The target is a DUF6984 family protein from Hymenobacter. Its binding site is a stretch of β-strands and adjoining loops, where acidic side chains lie among aromatic and aliphatic ones.

Target sequence: MSRPLTAKEHFLVTLLLTGTAYADQLLPCLSEQRVTEMGDGSMGSVQFYPPSVNAERRFGDAVAEVWLKDEDGMSVLVTLLVDQHGQLHELDVWKVDFSPTVNLQIPSCN

Starting design, a helical minibinder of 67 residues: QLRKLKYEFRRELKQYYGKAAKQGNSEALEMLRSMGIAFKQIETEEGVREIKQEMRQFSSFLFKQNQ

A model of the two together, with the target as the first chain:
């Protein structure tokens, strides 16, 4: 079922939205967002659960991305996507060797 | 533009990886992991289009083998 963003997810989405054209619209709504975990091999991708938008939602744009490292040293690309309406769609987490994410490392220096 | 192309590639790659995993096709999984690792080094639209074409040719070969 759906759940709120975790603290780590909230931070990542904030980081990715900051400085984009979507920040003003989407940042105030983050605490109300709910997500479902995607079955992509436990890499950590989540899909935003729209309260009123149905199965017709489609990928619209990849708003921002950042390269991070997992605890095991493997590179992970995190990408924030919006749908065709500019609403949050997916936080895509891709570990390059497709192994499960152990503990995604968040940069301390900004 | 580059970011969108990269996402589209990753979506296809994940789909092929999932299919290969359901089939237990370990050779396909190894090849797909190699493409993912190579993709990390690609920072041009041209490079993304090339690896995407390579992946599509590869998938055509893989899934014909197991039919």
């Amino acid at each position: 079922m759906s759940r709120p963003l975790t603290a780590k997810e909230h931070f990542l989405v904030t980081l990715l939205l900051t400085g984009t054209a979507y920040a003003d619209q989407l940042l105030p709504c983050l605490s109300e967002q709910r997500v479902t975990e995607m079955g992509d091999g436990s890499m950590g991708s989540v899909q935003f659960y729209p309260p009123s938008v149905n199965a017709e939602r489609r990928f619209g744009d990849a708003v921002a991305e950042v390269w991070l490292k997992d605890e095991d040293g493997m590179s992970v690309l995190v990408t924030l996507l919006v749908d065709q309406h500019g609403q949050l769609h997916e936080l895509d987490v891709w570990k390059v060797d497709f192994s499960p994410t152990v503990n995604l490392q968040i940069p301390s220096c900004n | 533009q580059l970011r969108k192309l990269k996402y589209e590639f990753r979506r296809e790659l994940k789909q092929y990886y999932g299919k290969a995993a359901k089939q237990g096709n370990s050779e396909a999984l190894e090849m797909l992991r190699s493409m993912g690792i190579a993709f990390k080094q690609i920072e041009t639209e041209e490079g993304v289009r090339e690896i995407k074409q390579e992946m599509r040719q590869f998938s055509s070969f893989l899934f014909k083998q197991n039919q």

All structures and binding effects described here come from computation rather than measurement. Each mutant is made from, and compared with, the best binder so far, called the template.

Regarding the target, the mutant with Glu8 to Met, Leu13 to Tyr, Lys14 to Glu and Phe39 to Tyr is predicted to be a far worse binder than the template. In the template, Lys14 forms salt bridges with target Asp40 and Asp92 and a hydrogen bond with target Ser45. A glutamate would probably be repelled there, but the mutant cannot be placed reliably and the other substitutions may contribute.

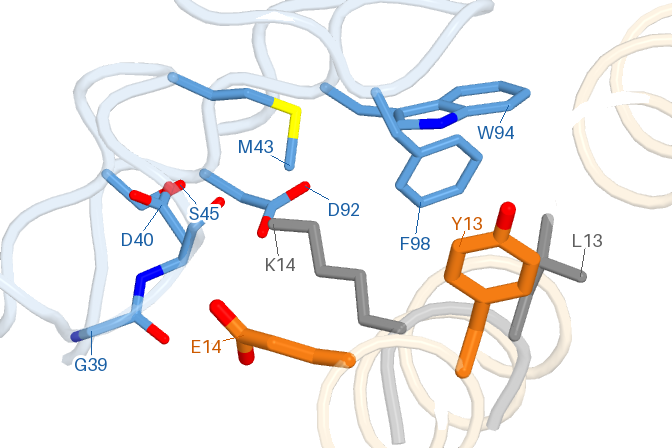
Lys14 to Glu and Leu13 to Tyr, with old side chains gray, new ones orange, and target residues, including Asp40, Asp92 and Trp94, blue. In every panel, a dashed line is a polar contact in that particular model; some don't hold up in repeat predictions, and the text doesn't count them.

For Lys4 to Arg, Arg10 to Lys, Lys14 to Ile and Phe39 to Trp, predicted binding is sharply down. No dependable binding mode emerges. Three substitutions keep their chemical class, whereas isoleucine removes the charge facing target Asp40 and Asp92, making it a plausible but unproven cause.

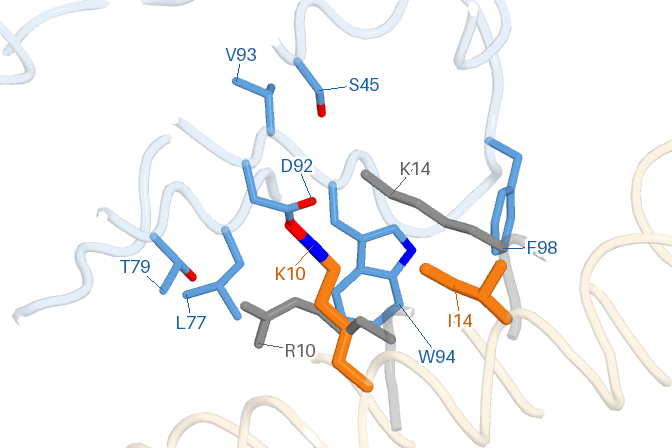
Arg10 to Lys and Lys14 to Ile, near target Thr79, Asp92 and Trp94.

Lys40 to Glu produces essentially unaltered binding in the prediction. The lysine, on helix 2, rests against target Trp67 and Ser75. Glutamate keeps the tryptophan contact and hydrogen bonds to the serine, suggesting that either charge is acceptable here. The template is retained.

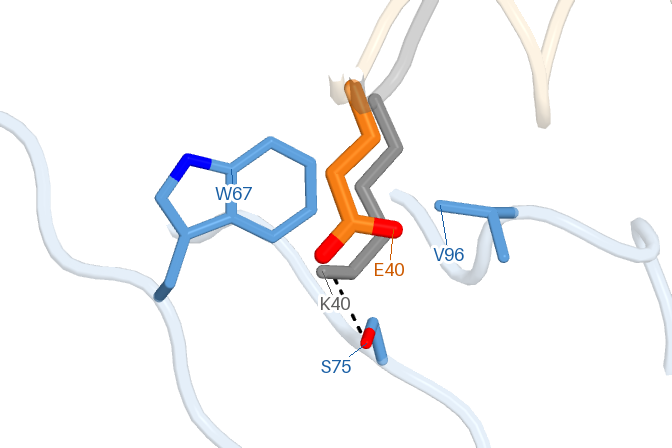
Lys40 to Glu, near target Trp67, Ser75 and Val96.

The Glu8 to Asp mutant is predicted to be about as good a binder as the template. Glu8 only grazes target Phe59, so little seems lost when the shorter aspartate makes no lasting contact. Binder Lys14 gains a contact with target Phe98, but the substitution is not carried forward.

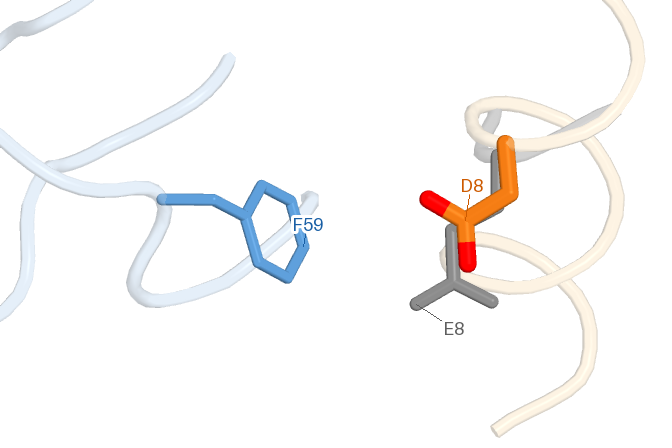
Glu8 to Asp, with target Phe59.

With Arg3 to Glu, Leu13 to Met, Ile37 to Arg and Phe39 to Trp, computed binding is down. Arg3 donates hydrogen bonds to the backbone of target Ala62 and Val63. Glutamate loses these and brings a like charge close to target Glu65. Binder position 13 also loses contact with target Trp94, and these costs may outweigh the new packing of Trp39 against target Leu77.

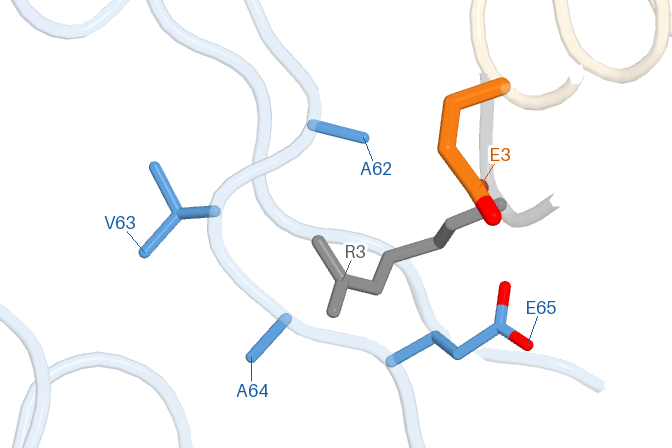
Arg3 to Glu, near target Ala62, Val63, Ala64 and Glu65.

Phe39 to Leu leaves modelled binding about the same. Phenylalanine lies against target Trp94, which leucine scarcely reaches, and binder Lys6 loses its salt bridge to target Glu65. The contacts do not explain why these losses cost so little. The template keeps Phe39.

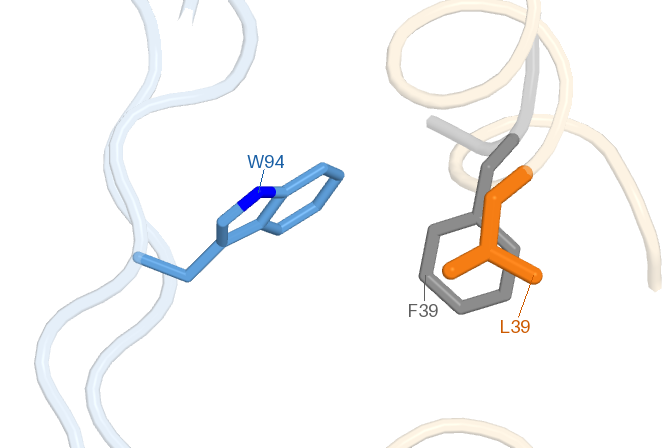
Phe39 to Leu, with target Trp94.

The mutant combining Lys6 to Arg, Glu8 to Asp, Leu13 to Glu and Lys14 to Tyr is expected to bind far worse than the template. Its position on the target is uncertain. It removes the Lys14 salt bridges and puts a carboxylate where Leu13 meets target Trp94 and Phe98, either of which could be costly.

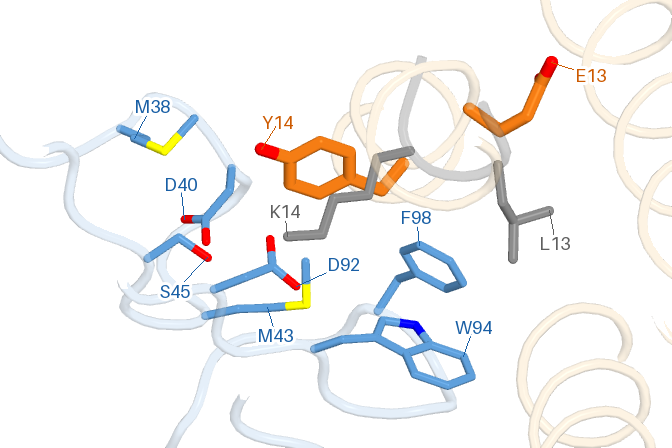
Lys14 to Tyr and Leu13 to Glu, near target Asp40, Asp92, Trp94 and Phe98.

For Arg3 to Gln, Lys6 to Gln and Lys14 to Asp, predicted binding falls steeply. No convincing complex is obtained. Removing three positive charges and adding a negative one probably suits the site poorly, given target Asp40, Glu65 and Asp92.

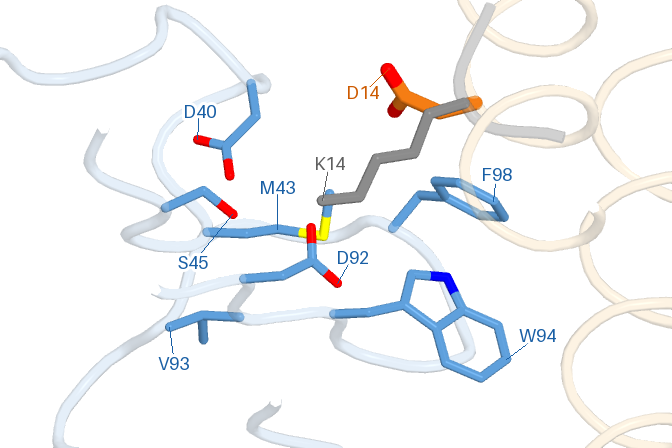
Lys14 to Asp, near target Asp40, Ser45, Asp92 and Trp94.

Arg3 to Leu produces tighter predicted binding, and this mutant becomes the template. Leucine gives up the hydrogen bonds to the target backbone but still packs against target Ala64 and Glu65, while binder Arg10 gains a salt bridge to that glutamate. A nonpolar side chain may cover this strand at less cost than a charged one that must shed water.

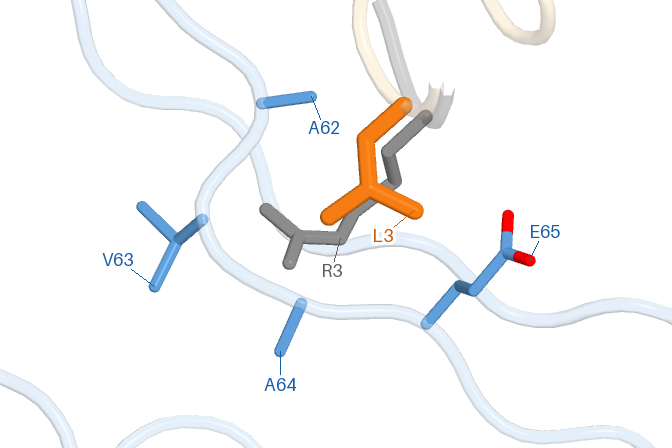
Arg3 to Leu, near target Ala62, Val63, Ala64 and Glu65.

The mutant with Lys4 to Arg, Arg10 to Val and Tyr17 to His is computed to be a better binder than the template, and replaces it. Binder positions 4 and 17 keep their contacts with target Phe59 and Phe98, respectively. Arg10 forms salt bridges with target Glu65 and Asp92 and a hydrogen bond with target Thr79, whereas valine contacts only target Trp94. The contacts do not readily explain the gain, and no single substitution can be credited.

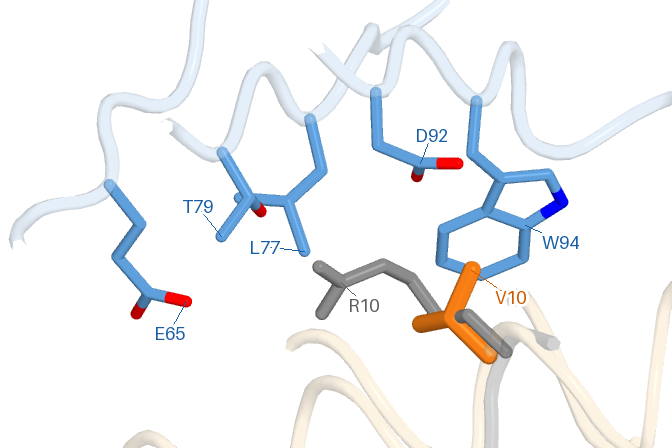
Arg10 to Val, near target Glu65, Thr79, Asp92 and Trp94.

With Lys6 to Met, Tyr7 to Trp, Val10 to Trp and Leu13 to Trp, modelled binding is far down. The mutant has no reliable placement. Three tryptophans on one face of helix 1 may crowd the target strands, and methionine cannot replace the salt bridge from Lys6 to target Glu65.

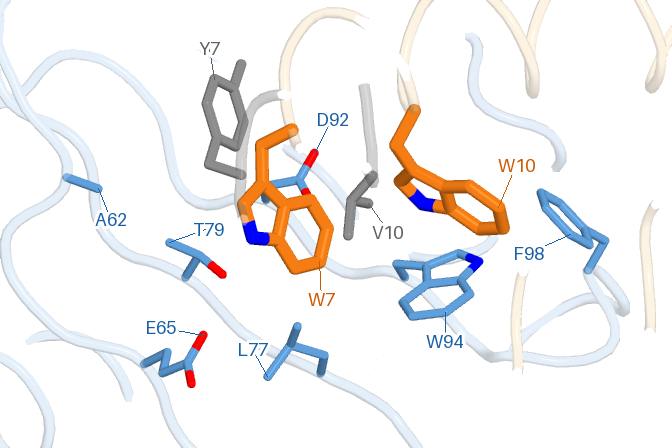
Tyr7 to Trp and Val10 to Trp, overlaid on the template's pose near target Thr79, Asp92 and Trp94.

Together, Tyr7 to Phe, Leu13 to Met, Ile37 to Gln and Phe58 to Lys produce tighter computed binding, and all four enter the template. Without the hydroxyl, position 7 loses its hydrogen bond to target Glu90, but the ring adds target Thr79 to its contacts with target Phe59, Leu81 and Asp92. Met13 keeps target Phe98 while losing target Trp94, Gln37 only brushes the target, and position 58, on helix 3, has no persistent contact before or after. A better-seated ring is one possible explanation, although its effect is not isolated.

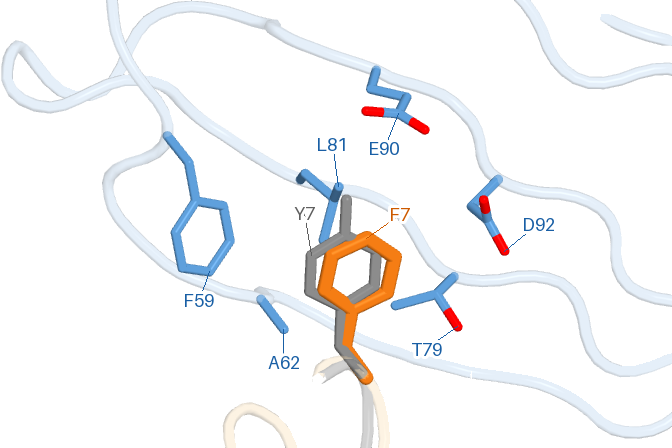
Tyr7 to Phe, near target Phe59, Thr79, Leu81 and Glu90.

The mutant carrying Lys6 to Tyr, Phe7 to Ile, His17 to Val and Gly36 to Tyr is predicted to be a much worse binder than the template. Its binding mode is unresolved. It loses both the Lys6 charge and the Phe7 ring, and tyrosine may not fit where Gly36 approaches target Trp94 and Val96.

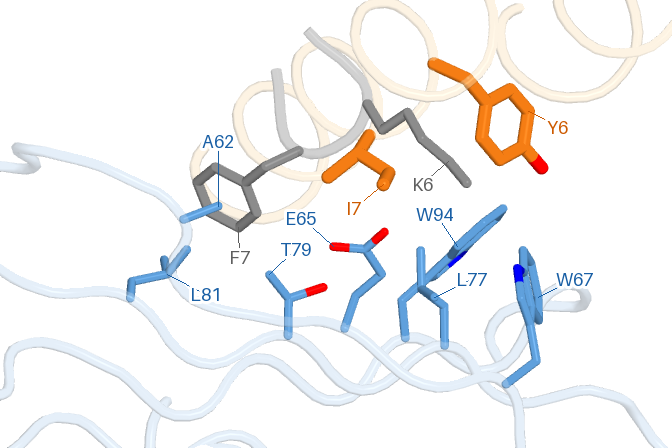
Phe7 to Ile and Lys6 to Tyr, near target Glu65, Trp67, Thr79 and Leu81.

For Phe7 to Pro, Leu32 to Asp, Arg33 to Tyr and Phe39 to Asn, expected binding is greatly reduced. No trustworthy complex results. Proline removes the aromatic ring and probably distorts helix 1, while asparagine is unlikely to match the packing of Phe39 against target Trp67 and Trp94.

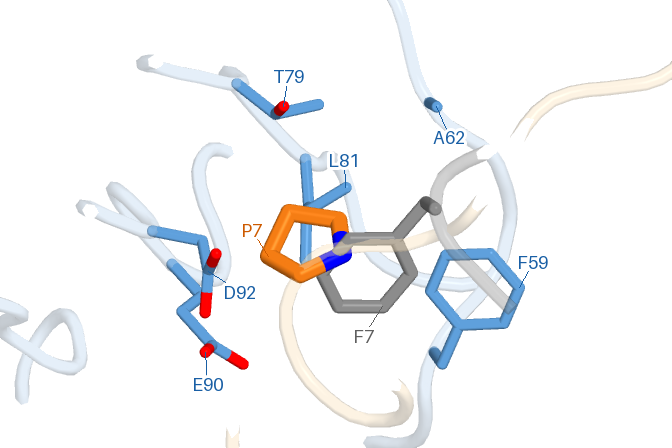
Phe7 to Pro, overlaid on the template's pose near target Phe59, Thr79 and Leu81.

Leu3 to Met, Lys6 to Phe, Arg11 to Tyr and Leu32 to Ile produce far weaker predicted binding. In the template, Lys6 and Arg11 pair with target Glu65 and Glu90, respectively. Neither aromatic replacement can form a salt bridge, which may account for the loss, though the mutant's own contacts cannot be established.

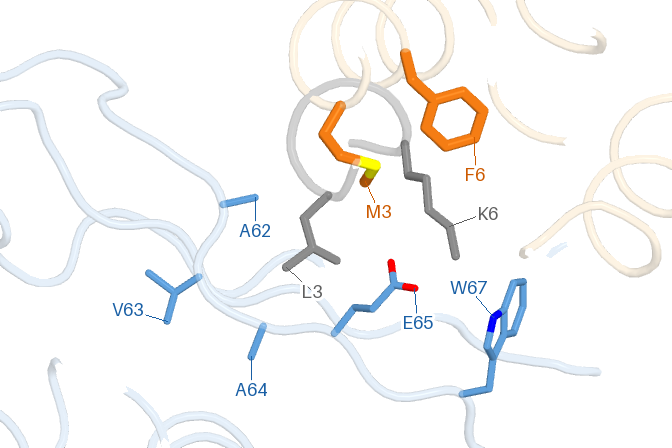
Leu3 to Met and Lys6 to Phe, overlaid on the template's pose near target Ala62, Glu65 and Trp67.

The His17 to Val mutant is modelled as a worse binder than the template. Both side chains contact target Phe98, so the contacts alone do not explain the difference. A flat ring may meet that phenylalanine better, or the β-branched valine may suit the helix less well.

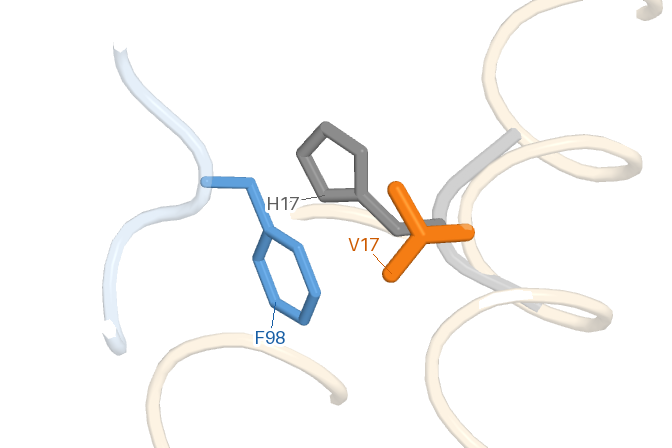
His17 to Val, with target Phe98.

The best design overall is the template carrying Arg3 to Leu, Lys4 to Arg, Tyr7 to Phe, Arg10 to Val, Leu13 to Met, Tyr17 to His, Ile37 to Gln and Phe58 to Lys. It is predicted to bind far better than the starting design, with a confidently modelled interface.

Final sequence: QLLRLKFEFVREMKQYHGKAAKQGNSEALEMLRSMGQAFKQIETEEGVREIKQEMRQKSSFLFKQNQ

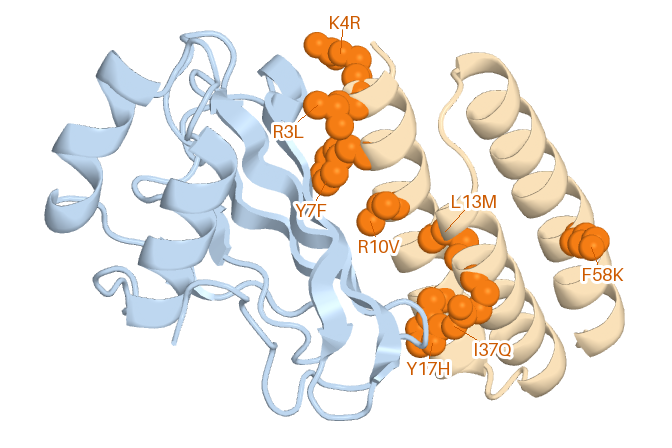
The whole final complex, with the target pale blue, the binder pale orange and side chains that differ from the start as orange spheres.

The predictions favor a binder whose first helix combines nonpolar packing with positive charges directed at the target's acidic residues. Binder Lys14 bridges target Asp40 and Asp92, and every mutant replacing it is predicted to bind far worse, although each carries other substitutions. In the final complex, binder Arg4, Lys6 and Arg11 pair with target Asp61, Glu65 and Glu90, respectively. Charge is not needed everywhere: leucine is favored over arginine at binder position 3, along target Ala62 to Glu65, and a compact valine serves at position 10, against target Trp94.

The favored packing also places Phe7 against target Phe59, Thr79 and Leu81, and Met13 and His17 against target Phe98, with histidine preferred to valine. On helix 2, Phe39 meets target Trp67 and Trp94 and Arg33 meets target Asp97. Part of this helix appears tolerant, since the starting design accepts Leu39 or Glu40. With the caution that most come from combined substitutions, the changes the predictions disfavor are acidic residues at binder positions 3, 13 and 14, loss of several salt bridges at once, isoleucine or proline at position 7, and a cluster of bulky side chains on the contact face of helix 1.